# Changing a nanobody against MinC, step by step

The target was the probable septum site-determining protein MinC from Acidihalobacter, possibly just one domain of it.

Target sequence: MSAPAHDRTGAAPAFELKGSRFTLSVLNLRSTDLNAIGAQLAATVAQAPGFLAQAPVVLEPATGLDTAMLDLTALADLLRTHGLIPVGLRGGDDALRQRAQTSRLALLGEGGMPAQNAPASTTAPAPASTPASAPVAASRAAVRVQDRPVRSGQQVYAAGGDLVVLGAVSAGAEVIADGSIHVYGALRGRALAGARGDESAHIFCQAMEAELLSIAGCYRLFEEADPTLHGHTAHVHLNDDRLLVDAL

Starting nanobody, numbered sequentially along the chain: QVQLVESGGRLVQTGGSLRLSCAASGDTFSRYDMGWFRQAPGKEREFVAAIYALTSFAYYADSVAGRFTISRDNAKNTVALQMNSLKPEDTAIYYCAARPGGRRGGEFAYWGQGTQVTVSS

All structures and binding effects described here were inferred by computation, and none was measured.

## Step 1: Y52D and G102V

Making Y52D in CDR2 and G102V in CDR3 was predicted to weaken binding greatly. In the starting binder, Tyr52 lay against the target's Leu192 and Gly217 and hydrogen-bonded to the backbone of Ala195, while Gly102 only grazed target residues Gly217, Cys218 and Tyr219. The variant could not be placed reliably. Aspartate brings charge to a greasy contact and valine adds bulk where there was no side chain, so either could have been responsible.

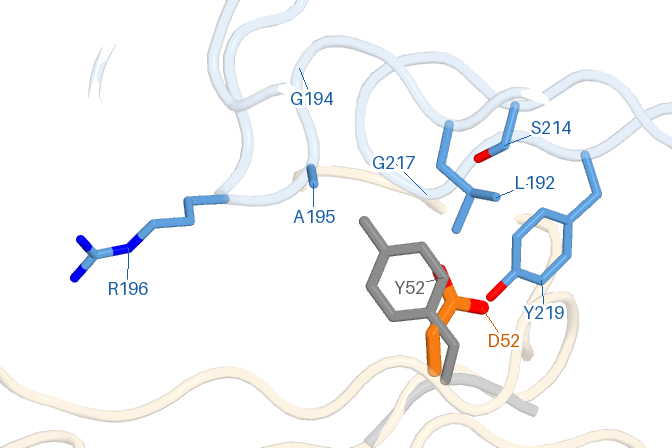
Y52D near Leu192, Ala195 and Gly217, overlaid on the earlier pose, with the old side chain gray, the new one orange and target residues blue. In every panel, a dashed line is a polar contact in that particular model; the discussion ignores those that don't recur across predictions.

## Step 2: F57Y and G102I

Combining F57Y in CDR2 with G102I was predicted to weaken binding sharply against the running best, still the starting design. The binder's Phe57 had rested on a largely hydrophobic patch formed by the target's Tyr157, Ile176 and Ala195. No dependable pose emerged for the variant. Tyrosine's hydroxyl may have lacked room, or isoleucine may have crowded position 102, but the pairing left this unresolved.

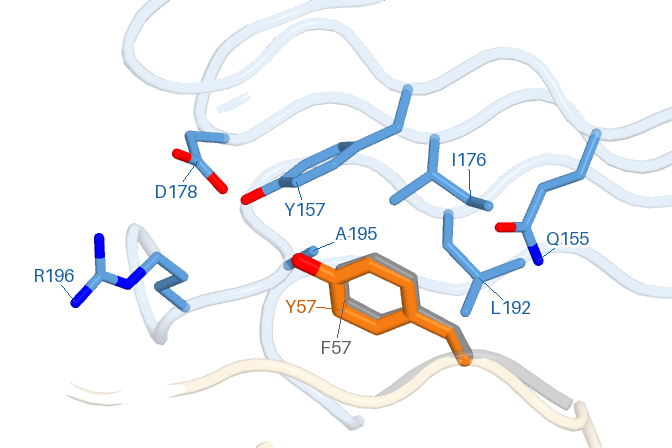
F57Y near the target's Tyr157, Ile176 and Ala195, overlaid on the earlier pose.

## Step 3: G105L

The CDR3 change G105L was predicted to strengthen binding, and it became part of the running best. Gly105 had made no lasting contact. Leucine settled against the target's Arg196, Gly197, Ala216 and Gly217, and its backbone hydrogen-bonded to that of Ala216. The binder shifted, and its Leu54 lost a backbone hydrogen bond to the target's Arg190. Small residues such as glycine and alanine leave room for a visiting side chain, and filling that room probably outweighed the loss.

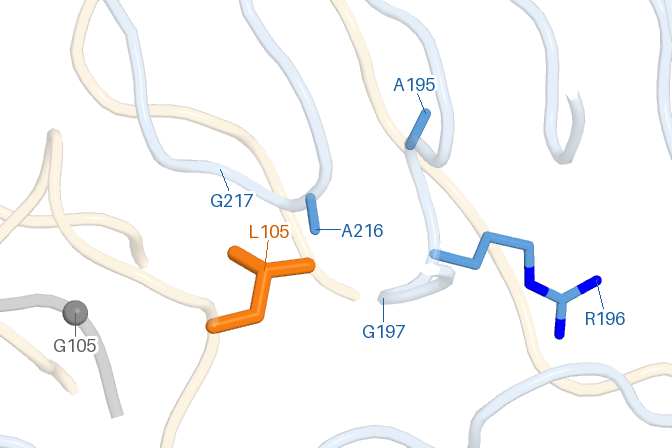
G105L beside the target's Arg196, Gly197, Ala216 and Gly217.

## Step 4: F57M

On its own, F57M was predicted to weaken binding severely. Phe57 had still covered the target's Tyr157, Ile176 and Ala195, whereas the methionine variant had no trustworthy placement. Methionine is hydrophobic but flexible and narrow, which suggested that the patch needed a ring's flat, rigid face.

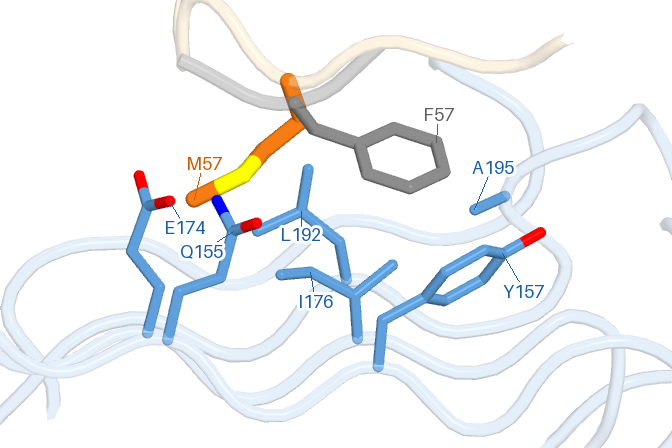
F57M near the target's Tyr157, Ile176 and Ala195, overlaid on the earlier pose.

## Step 5: F57M and Y59L

Pairing F57M with Y59L, also in CDR2, was predicted to weaken binding far below that of the running best. Besides the Phe57 ring, this removed the binder's Tyr59, which had leaned on the target's Ala134 and Arg196. The pose was again uncertain. Since F57M alone had a similar effect, this showed only that Y59L did not rescue it.

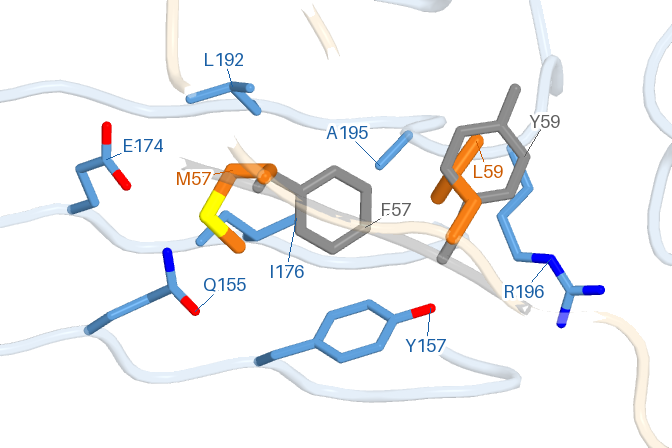
F57M and Y59L near the target's Tyr157, Ile176 and Arg196, overlaid on the earlier pose.

## Step 6: F57W

F57W was predicted to weaken binding, though less than methionine had. Tryptophan kept phenylalanine's partners on the target, Tyr157, Ile176 and Ala195, but the binder moved. An aromatic face apparently suited the patch, while the larger ring system may have fitted it less closely.

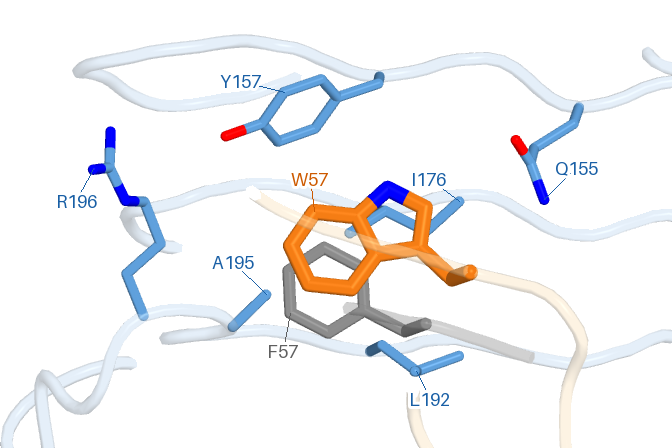
F57W against the target's Tyr157, Ile176 and Ala195.

## Step 7: Y52F and L54E

Together, the CDR2 changes Y52F and L54E were predicted to weaken binding drastically, and the binder's position became unclear. Phenylalanine lacks the hydroxyl with which Tyr52 probably bonded to the target's Ala195 backbone. Glutamate put a charge where Leu54 had touched the target's Tyr219 and Leu221. Both were plausible costs, and neither was tested separately.

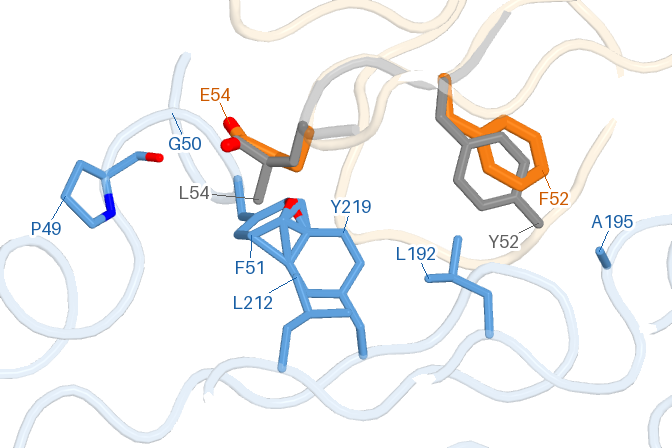
Y52F and L54E near the target's Leu192, Ala195 and Tyr219, overlaid on the earlier pose.

## Step 8: L54I and F108Y

L54I, made with F108Y in CDR3, was predicted to strengthen binding greatly, and both changes entered the running best. In a shifted pose, the binder's Ile54 kept leucine's contacts with the target's Tyr219 and Leu221, added Leu212 and restored the backbone hydrogen bond to Arg190. The binder's Phe108 had touched the target's Ala132, but Tyr108 found no consistent partner. Isoleucine branches closer to the backbone and may have fitted this hydrophobic surface better, although the gain could be credited only to the pair.

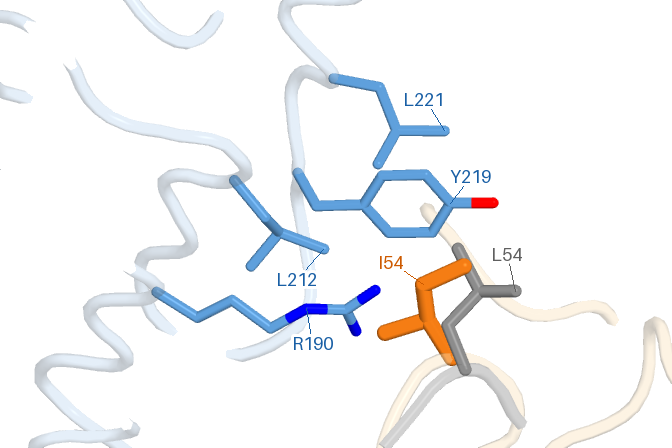
L54I among the target's Arg190, Leu212, Tyr219 and Leu221.

## Step 9: F57L and R103L

A large predicted weakening of binding followed F57L combined with R103L in CDR3. Phe57 had covered its usual patch, while the binder's Arg103 had merely brushed the target's Ala216, Gly217 and Cys218. The variant gave no convincing pose. Losing the ring fitted the earlier results at position 57, but R103L may also have contributed.

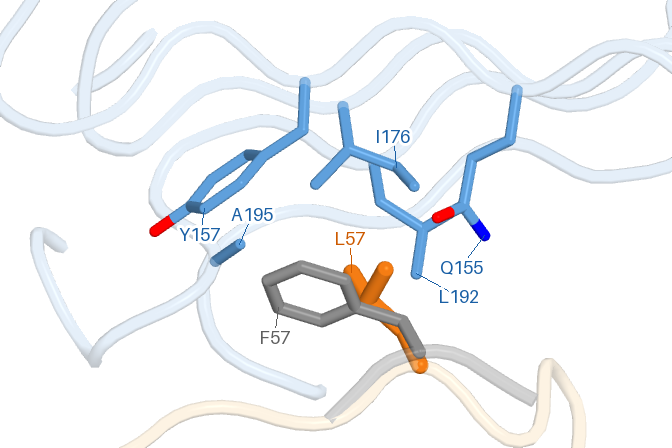
F57L near the target's Tyr157, Ile176 and Ala195, overlaid on the earlier pose.

## Step 10: A109D

A109D in CDR3 was predicted to strengthen binding and was carried into the running best. The pose shifted, but neither alanine nor aspartate touched the target consistently, so the contacts did not explain the gain.

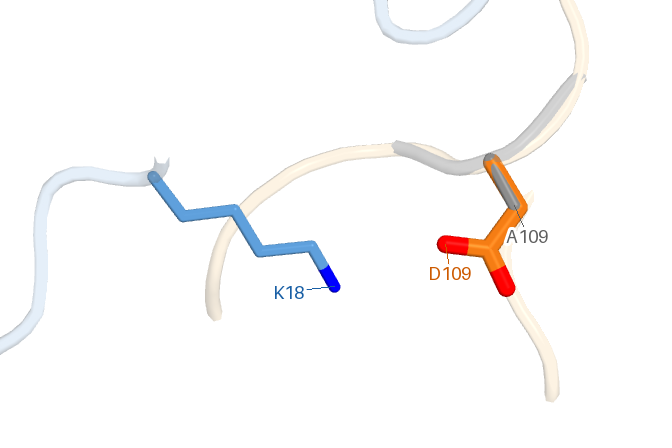
A109D shown with the target's Lys18.

## Step 11: G102M and R104Y

The CDR3 changes G102M and R104Y were predicted to weaken binding substantially. The binder's Arg104 had formed salt bridges with the target's Glu199 and Asp241, whereas neutral tyrosine only rested against Asp241. Met102 pressed on the target's Tyr219, which glycine had just skimmed, and in the shifted pose Ile54 regained a contact with the target's Leu221 that had lapsed. Lost charge pairing and added bulk at position 102 were both possible causes.

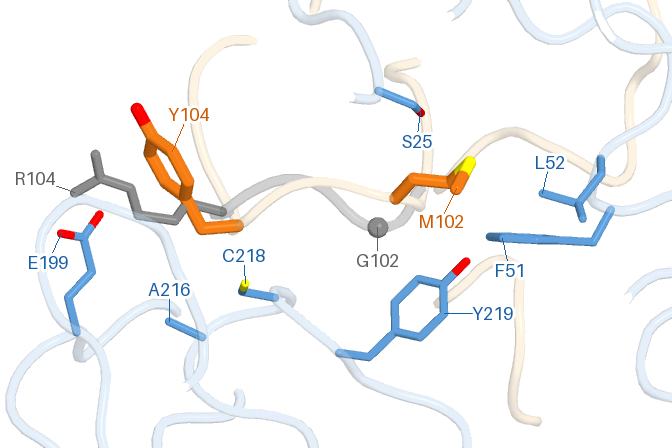
G102M and R104Y near the target's Glu199, Cys218 and Tyr219.

## Step 12: G102R

Made alone, G102R was predicted to weaken binding. Arginine lay against the target's Tyr219, replacing glycine's faint contacts, and the binder shifted. The extra contact brought no net benefit, perhaps because the loop needed glycine's small size or backbone freedom.

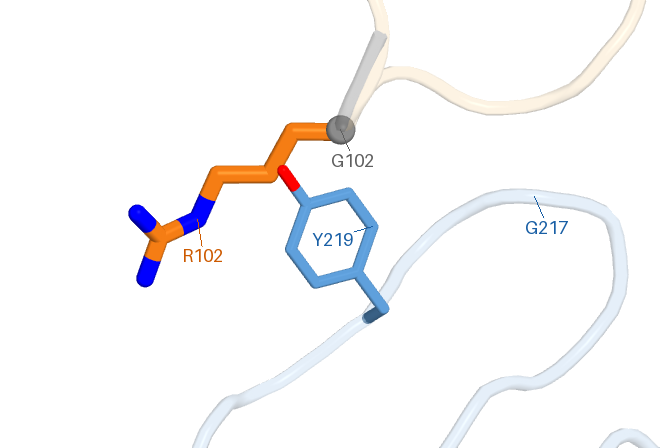
G102R beside the target's Gly217 and Tyr219.

## Step 13: F57V

F57V was predicted to weaken binding heavily, leaving no credible pose. Valine was probably too short to span the target's Tyr157, Ile176 and Ala195 as phenylalanine had. Like methionine, it offered hydrophobicity without a ring.

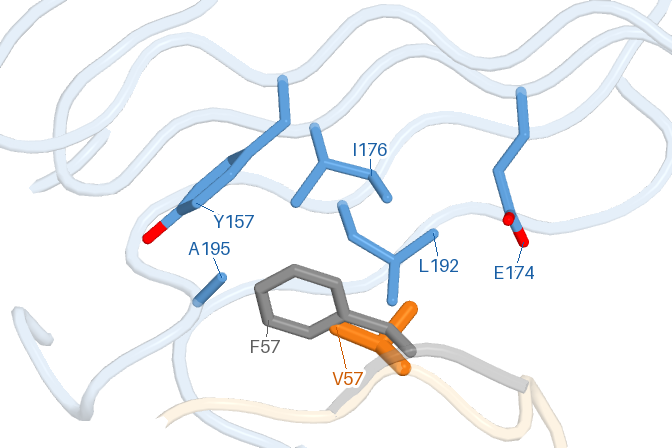
F57V near the target's Tyr157, Ile176 and Ala195, overlaid on the earlier pose.

## Step 14: T55V

T55V in CDR2 was predicted to leave binding essentially unchanged, so the running best kept threonine. Both side chains touched the target's Leu192. The pose shifted, and the binder's Ser56 gained a backbone hydrogen bond to the target's Gln155. Valine closely matches threonine in shape, which suggested that the hydroxyl mattered little here.

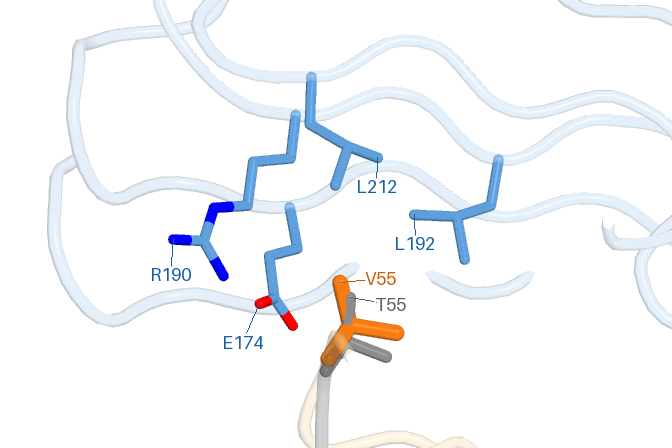
T55V beside the target's Glu174, Leu192 and Leu212.

## Step 15: G102K

G102K was predicted to weaken binding markedly. Like arginine, lysine reached the target's Tyr219 in a shifted pose, and Ile54 again picked up the target's Leu221. These contacts did not explain why lysine fared worse than arginine, but both results pointed to a preference for glycine.

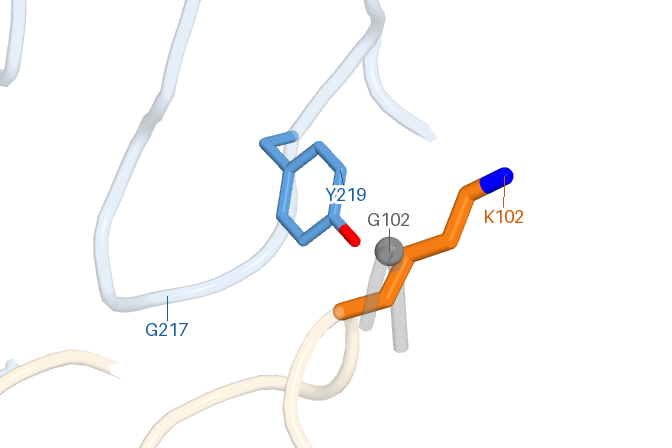
G102K beside the target's Gly217 and Tyr219.

## The resulting design

The best design overall carried L54I, G105L, F108Y and A109D. It was predicted to bind far more strongly than the starting nanobody, with a confidently modelled interface.

Final sequence: QVQLVESGGRLVQTGGSLRLSCAASGDTFSRYDMGWFRQAPGKEREFVAAIYAITSFAYYADSVAGRFTISRDNAKNTVALQMNSLKPEDTAIYYCAARPGGRRLGEYDYWGQGTQVTVSS

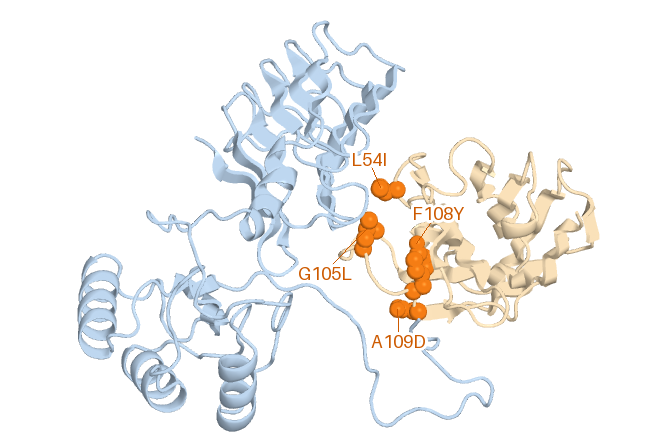
The whole final complex, with the target pale blue, the binder pale orange and the side chains that differ from the start as orange spheres.

## What this target wants from a binder

The predictions favored a mostly hydrophobic CDR2 face laid across the target's strands. Phenylalanine at binder position 57, on Tyr157, Ile176 and Ala195, had the clearest support. Tyr52 touched the target's Leu192 and bonded to the Ala195 backbone, Ile54 lay on Leu212 and Tyr219, and either threonine or valine served at position 55. The binder's Tyr59 and the backbone of framework residue Tyr60 engaged the target's Arg196.

In CDR3, the predictions favored leucine at 105, against the target's Arg196, Gly197, Ala216 and Gly217, and glycine at 102. Arg104 supplied a positive partner for the target's Glu199 and Asp241. Asp109 helped for unexplained reasons, and Tyr108 was supported only alongside Ile54.

The predictions argued most clearly against nonaromatic or oversized side chains at 57 and long, positively charged ones at 102. Replacing Tyr52 or Arg104, or putting a negative charge at 54, also looked unfavorable, although those changes were only ever tested in pairs.